# Mutating a nanobody against a bacteriophage protein

The target is a bacteriophage protein from Pseudomonadota, possibly a single domain of it.

Target sequence: MNNEKEIRWVGSSYDDILEFPAEARREAGFQLGRLQVGLDPEDWKPFDDLGPGVREVRIRDARGIYRVMYVAKFEEAIYVLHCFQKQTQATSKQDKEVTAVRYRAIVRERKAQT

Starting nanobody (VHH), numbered sequentially along the chain: EVQLVESGGGLVQPGGSLRLSCAASGFTLSDYYNSWVRQAPGKGLEWIGRITDLGTIDYNPSLKSLVTISRDNSKNTLYLQMNSLRAEDTATYYCATLIETEDELFKMYWGQGTTVTVSS

Modelled complex:
């Protein structure tokens, strides 16, 4: 059981997920734990236009709609790009931009480490 | 300190039933999410189901009719009841608990596993 993939938190994503209500945070942690052992989250949506392999984990909660943006295609880690509460039915332009910027920063950083 | 110990595995004939136990120590099981996961020989991990800190249970849809998860809080023990066992249920069965800490959002703790062999 020591094959768990590392989670790397990009930008403020760790601090942002800590602000989720406790039940939403626990559910998000469970879905990320599934990713660490090679399973898919239970409820997710692709967002390849923000970066190849970017996905959105959808978290159900009585207090609101929460999302975790991640990419797991890289061998070394699962990168959590952005964690947020949706304020409307659609994911905001700002939340998409944050995700895309952080994805590109990771790709740049990975390339520099060769 | 945090420990999960599975037990109850062994050899069982096809069509048989088996109850696995996962005894937890060093923490209170019902404060967290608890899961059963299995790994057949030469295969990847297969999620069986989970129970939340609130007692809500969700199962892998392909296994839902064959398994039942329960938790006895007075014994700090998680159970997996398996019925109508088949050869393809031969696997090592693990329990896992997601624990949240101040320094990490969560940490997954695993037991050593208990092996179930279904064979005539």

None of these binders has been made or assayed; all structures and binding effects are predictions.

## 1. Y33W, D103Y, E104V

In the binder's CDR1, Y33 lies against target R26, E27 and F30 and hydrogen-bonds to E27. In CDR3, D103 and E104 only graze target Y14. The prediction for the three changes: about the same binding, so the starting design remains the baseline.

W33 keeps all three neighbours without the hydrogen bond, while Y103 and V104 find no lasting contact. An aromatic ring may be the main requirement at position 33.

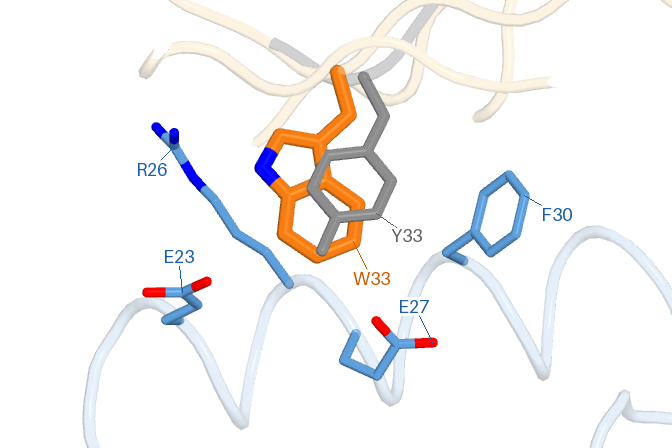
Y33W beside target E23, R26, E27 and F30, with the old side chain gray, the new one orange and target residues blue. The close-ups each come from a single predicted structure, whose polar contacts are dashed; the text goes by what most predictions agree on, which may be fewer bonds.

## 2. R50L, E100Q

R50 in CDR2 forms salt bridges with target E27 and E42 and rests on F30. E100 in CDR3 pairs with target R25 and R26. This mutant shows greatly reduced predicted binding and is dropped.

The complex cannot be placed reliably. Removing charges that complement two target patches is a plausible cause, though the two changes cannot be weighed separately.

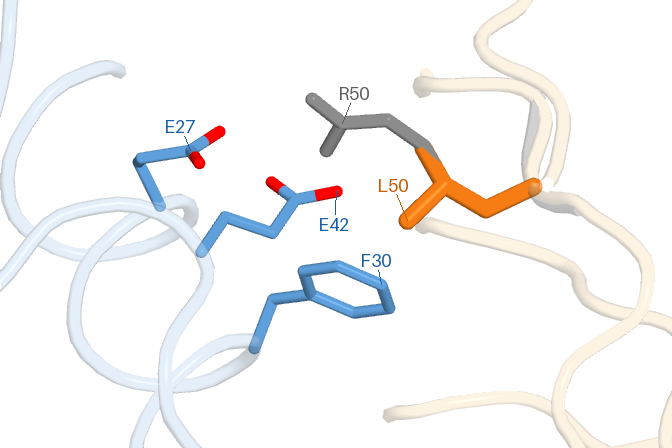
R50L laid onto the baseline pose, with target E27, F30 and E42.

## 3. R50K, D103I, L105I

Binder R50 bridges target E27 and E42, and binder D103 brushes Y14. L105 in CDR3 sits among target W9, Y14, I17 and R25. Together the changes appear inconsequential for predicted binding, and the baseline stands.

K50 keeps both salt bridges and the contact with target F30. I105 settles on target Y14 and L18, and I103 has no stable partner. Preserving the charge at 50 and the hydrophobic character at 105 probably explains the tolerance.

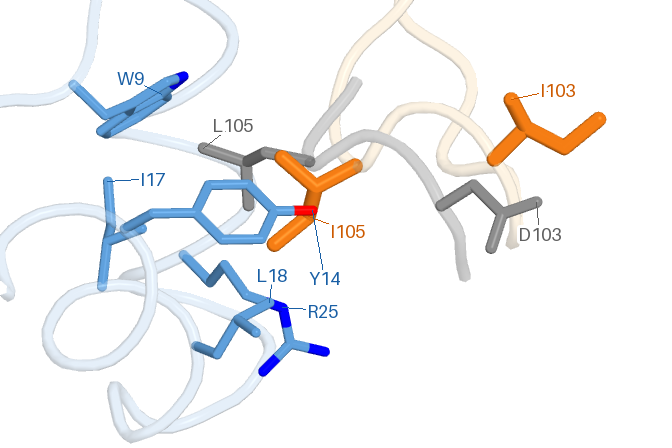
L105I and D103I with target W9, Y14, I17, L18 and R25.

## 4. L29I, D103F

L29 in CDR1 has no regular contact with the target, and binder D103 just reaches target Y14. As a result of these changes, computed affinity is neither clearly gained nor lost, and neither is kept.

Neither I29 nor F103 engages the target consistently, which fits the lack of effect.

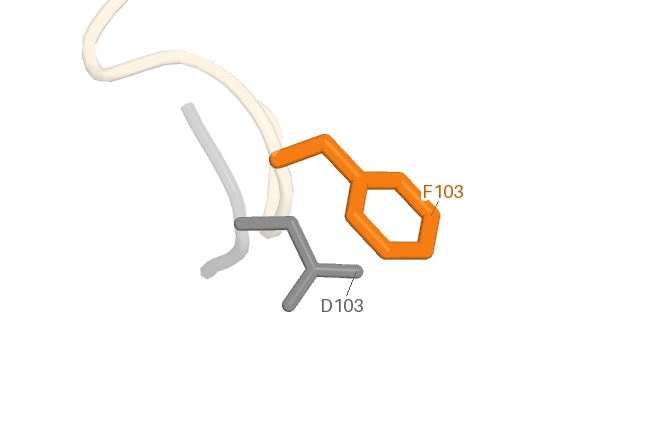
D103F, with no target residue near enough to draw.

## 5. D53N, D103I, M108F

D53 in CDR2 forms a salt bridge with target R26. In CDR3, D103 skims target Y14 and M108 covers target G33. The predicted consequence for complex formation: a gain. All three changes enter the baseline.

N53 stays against target R26 without the salt bridge, I103 still only skims Y14, and F108 covers F30 as well as G33. Glycine leaves an open spot on a helix that a flat ring could fill well, but no single change can be credited here.

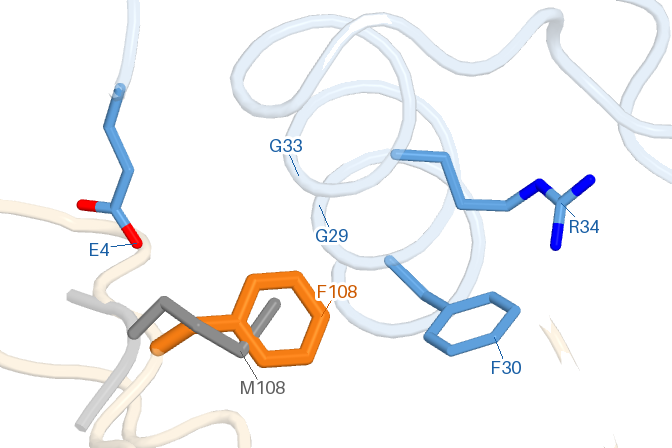
M108F with target E4, G29, F30, G33 and R34.

## 6. E104G

E104 in CDR3 has no persistent target contact in the baseline. E104G: a better binder by prediction, and the new baseline.

The G104 backbone hydrogen-bonds to target R25. Binder N53, L98 and F106 make new interactions with target R26, while binder E100 loses its salt bridge to that residue. Glycine permits backbone angles that other residues resist, which may let the loop fit the target more comfortably.

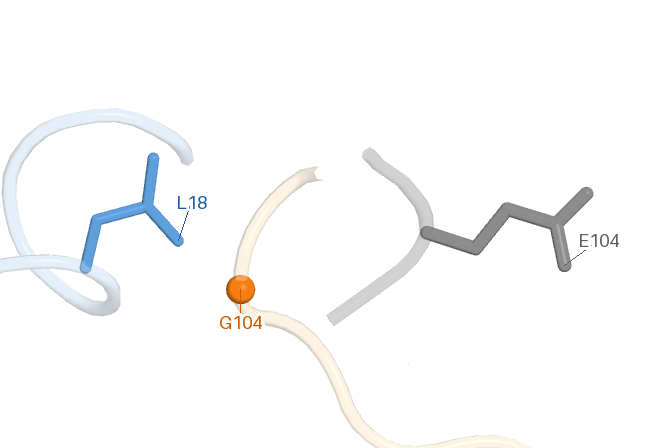
E104G near target L18, with the previous binder laid onto the new pose.

## 7. Y33H, N53W

Binder Y33 leans on target R26 and F30 and hydrogen-bonds to E27. Binder N53 hydrogen-bonds to target R26. The mutant shows sharply reduced binding in the model and is set aside.

H33 keeps the packing but not the bond to E27. W53 presses on target E23 and R26, also without a hydrogen bond. Lost polar interactions, added bulk at 53, or both could be responsible.

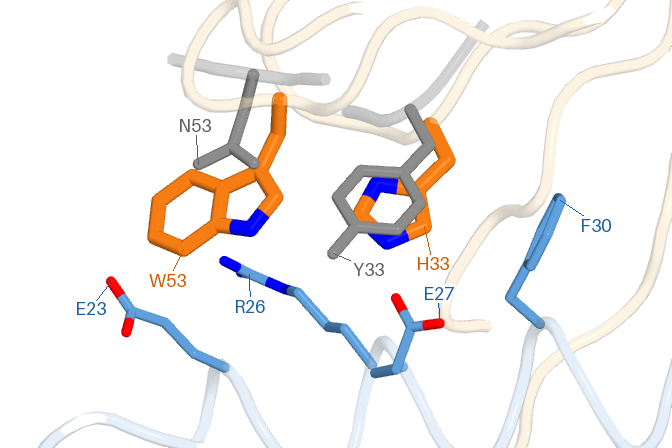
Y33H and N53W with target E23, R26, E27 and F30.

## 8. R50W

Binder R50 pairs with target E27 and lies along F30. R50W appears highly detrimental to predicted binding, so arginine stays.

W50 still meets F30, but the salt bridge is gone and the binder shifts. Binder Y33 loses its contact with target R26 and its hydrogen bond to E27. Since lysine is tolerated in mutant 3, the site likely favors a slender, positive side chain over a broad, neutral ring.

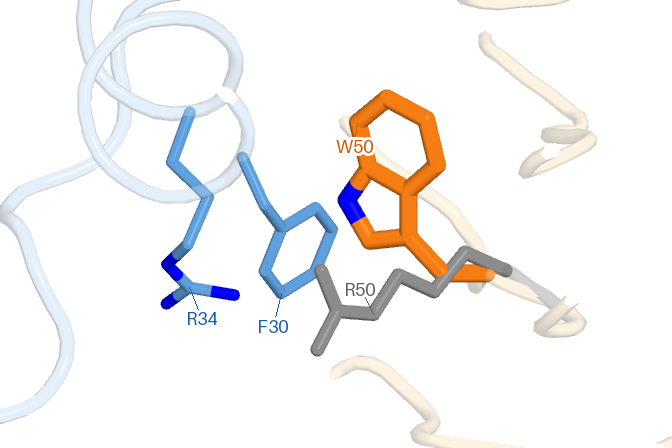
R50W with target F30 and R34, the previous binder laid onto the new pose.

## 9. L105E

Binder L105 nestles against target W9, Y14 and L18. As a result of L105E, predicted affinity falls, and the baseline is unchanged.

E105 touches Y14 and hydrogen-bonds to it but leaves W9 and L18. The new bond probably cannot repay the cost of putting a charge on this hydrophobic patch, where isoleucine is accepted in mutant 3.

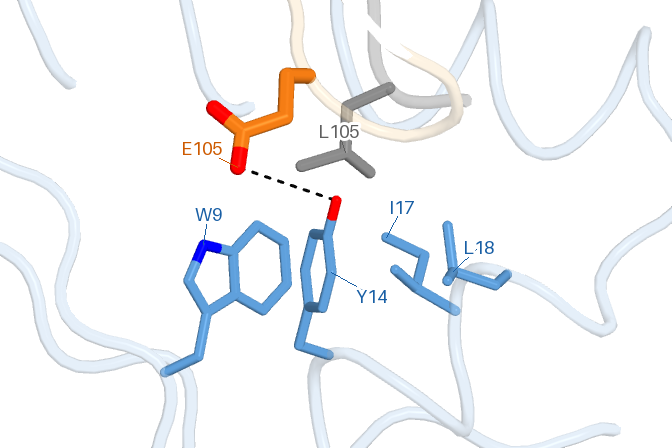
L105E with target W9, Y14, I17 and L18.

## 10. Y32H, T101I

Neither Y32 in CDR1 nor T101 in CDR3 has a sustained target contact. The computed effect of this pair on complex formation: a gain. Both changes join the baseline.

H32 and I101 likewise stay off the target. Binder I103 gains a backbone hydrogen bond to target Y14 and contact with L18, and binder F106 reaches target G29. The hydrogen bonds from binder N53 and G104 disappear. An indirect effect on loop shape is possible, but the contacts do not clearly explain the gain or say which change supplies it.

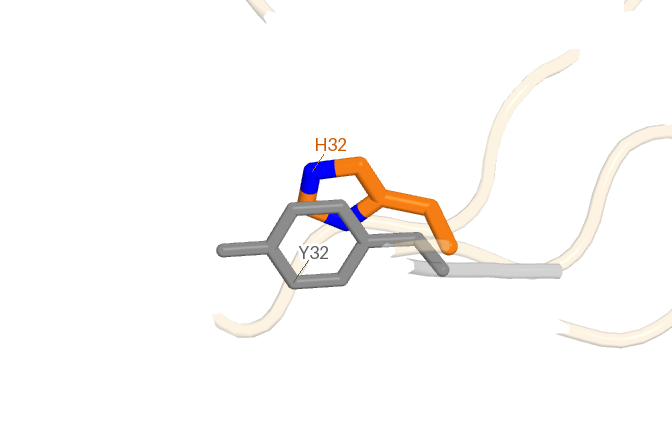
Y32H, with no target residue close enough to show.

## 11. N53D, I103D, F108M

These changes reverse those of mutant 5. Binder N53 touches target R26, and binder F108 covers F30 and G33. Binder I103 lies on target L18 and R25, its backbone bonded to Y14. The reversal: a worse predicted binder, which is not kept.

D53 regains its salt bridge, and M108 touches both F30 and G33. D103 keeps the backbone bond but loses L18 and R25. Reduced nonpolar packing at 103 or the missing ring at 108 may outweigh the restored charge pair.

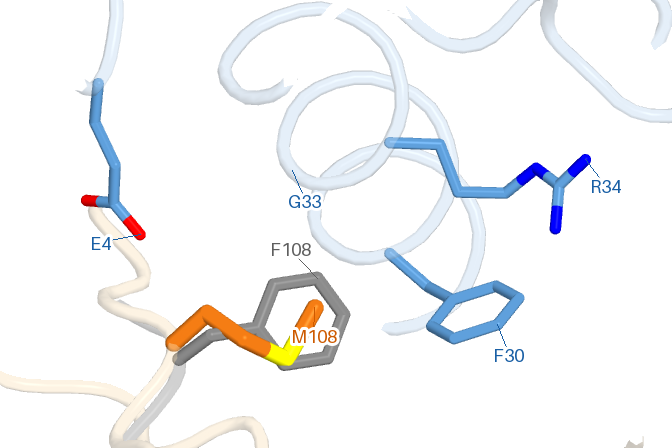
F108M with target E4, F30, G33 and R34.

## 12. G104Q

Binder G104 makes only glancing contact with target W9, Y14, L18 and R25. The G104Q mutant shows reduced modelled binding, and glycine is retained.

Q104 instead brushes target I7, W9 and Q36. Binder I103 leaves target L18, and binder L105 trades target Y14 for I17. As with glutamate, a side chain here seems to hinder the loop's fit, even without a charge.

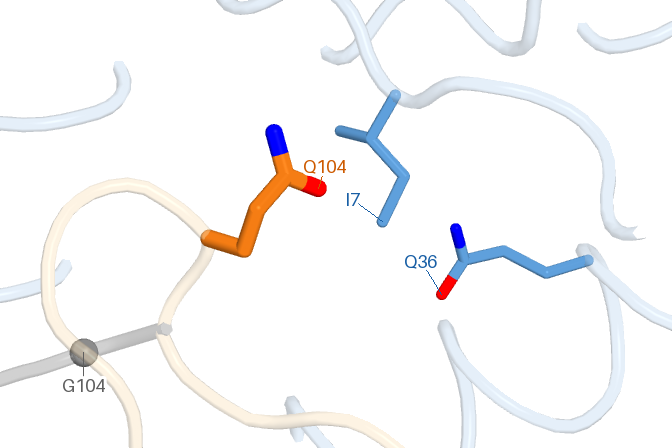
G104Q with target I7 and Q36, the previous binder laid onto the new pose.

## 13. N53W

Binder N53 rests against target R26. On its own, N53W appears strongly detrimental to computed binding and is discarded.

W53 contacts target E23 and R26, and binder R50 and E100 gain salt bridges. However, binder L98 loses target G29, binder L105 loses W9, and framework W110 loses its hydrogen bond to target E4. The large ring may disturb how the whole binder seats, and it could account for much of the loss in mutant 7.

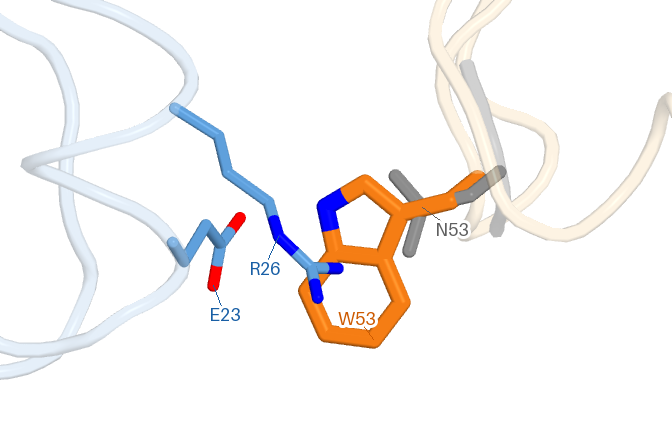
N53W with target E23 and R26.

## 14. R50S, L54R, I103E

Binder R50 engages target E27 and F30, while L54 in CDR2 scarcely reaches target E23. Binder I103 contacts target Y14, L18 and R25. With these changes, predicted affinity drops steeply, and the baseline holds.

No dependable pose emerges, so new contacts cannot be read. Losing the positive charge at 50 would fit mutants 2 and 8, although the new charges at 54 and 103 may contribute.

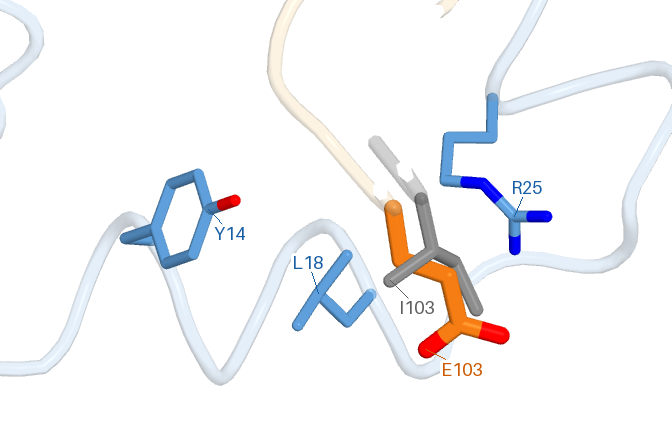
I103E with target Y14, L18 and R25.

## 15. I103D, G104E

Binder I103 sits on target L18 and R25 with a backbone bond to Y14. Binder G104 lightly touches those three residues and target W9. The expected consequence for complex formation: a loss. Neither change is carried forward.

D103 only grazes Y14, and E104 has no lasting partner. The acidic pair probably costs both the packing of isoleucine and the backbone freedom of glycine.

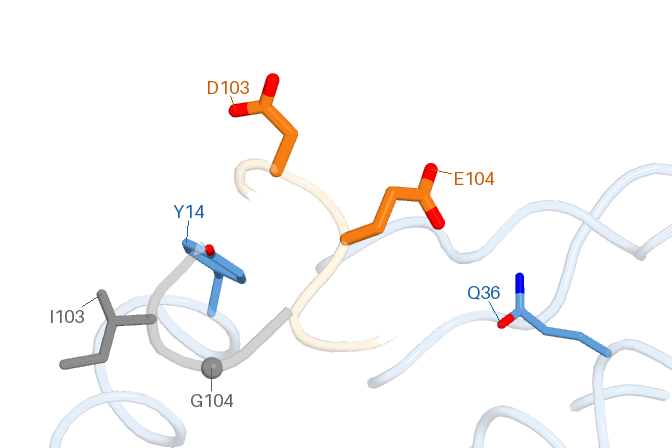
I103D and G104E with target Y14 and Q36, the previous binder laid onto the new pose.

## 16. F108Y

Binder F108 lies over target F30 and G33. F108Y: a much worse binder by prediction, so phenylalanine stays.

Y108 keeps G33 and hydrogen-bonds to the backbone of F30 but no longer packs against that residue. Binder L105 also loses target W9. The site takes methionine or phenylalanine, so the added hydroxyl may be too polar or too bulky for a close fit against the helix.

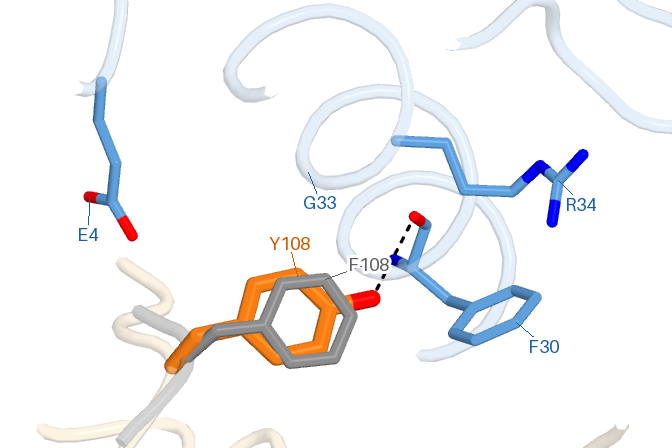
F108Y with target E4, F30, G33 and R34.

## The final design

The best design is mutant 10, which carries Y32H, D53N, T101I, D103I, E104G and M108F. It is predicted to bind far better than the start, and its interface is modelled with confidence.

Final sequence: EVQLVESGGGLVQPGGSLRLSCAASGFTLSDHYNSWVRQAPGKGLEWIGRITNLGTIDYNPSLKSLVTISRDNSKNTLYLQMNSLRAEDTATYYCATLIEIEIGLFKFYWGQGTTVTVSS

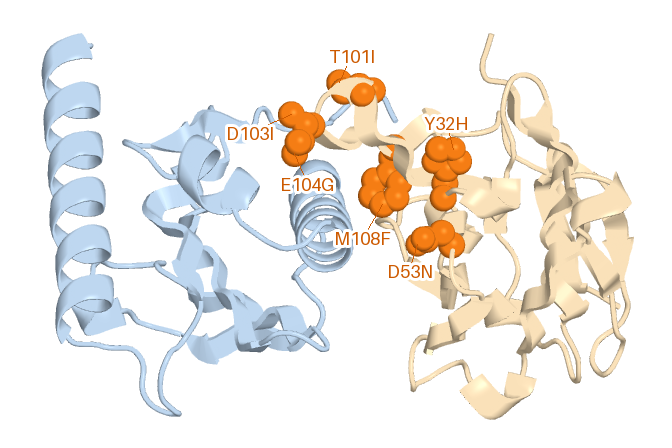
The final complex, with the target pale blue, the binder pale orange and side chains that differ from the start as orange spheres.

## What this target wants from a binder

The predictions favor a binder that covers the target's helical face from R25 to R34. Binder position 50 is best kept positive opposite target E27, as arginine or apparently lysine. Binder Y33 adds an aromatic ring and a hydrogen bond there, while nonpolar L98, F106 and F108 cover target G29, F30 and G33. Framework L45, W47, Y94 and W110 extend the interface, although they are untested, as are L98 and F106.

At the target patch around W9, Y14 and L18, the favored CDR3 has hydrophobic residues at 103 and 105 with glycine between them. Single changes support G104 and L105. The advantage of H32, N53, I101, I103 and F108 over the starting residues is seen only in combinations.

The predictions argue against a neutral residue at 50, tryptophan at 53, glutamate or glutamine at 104, glutamate at 105 and tyrosine at 108. They also caution against trading nonpolar packing for an extra hydrogen bond or salt bridge, since several mutants gain such a bond and still lose predicted affinity.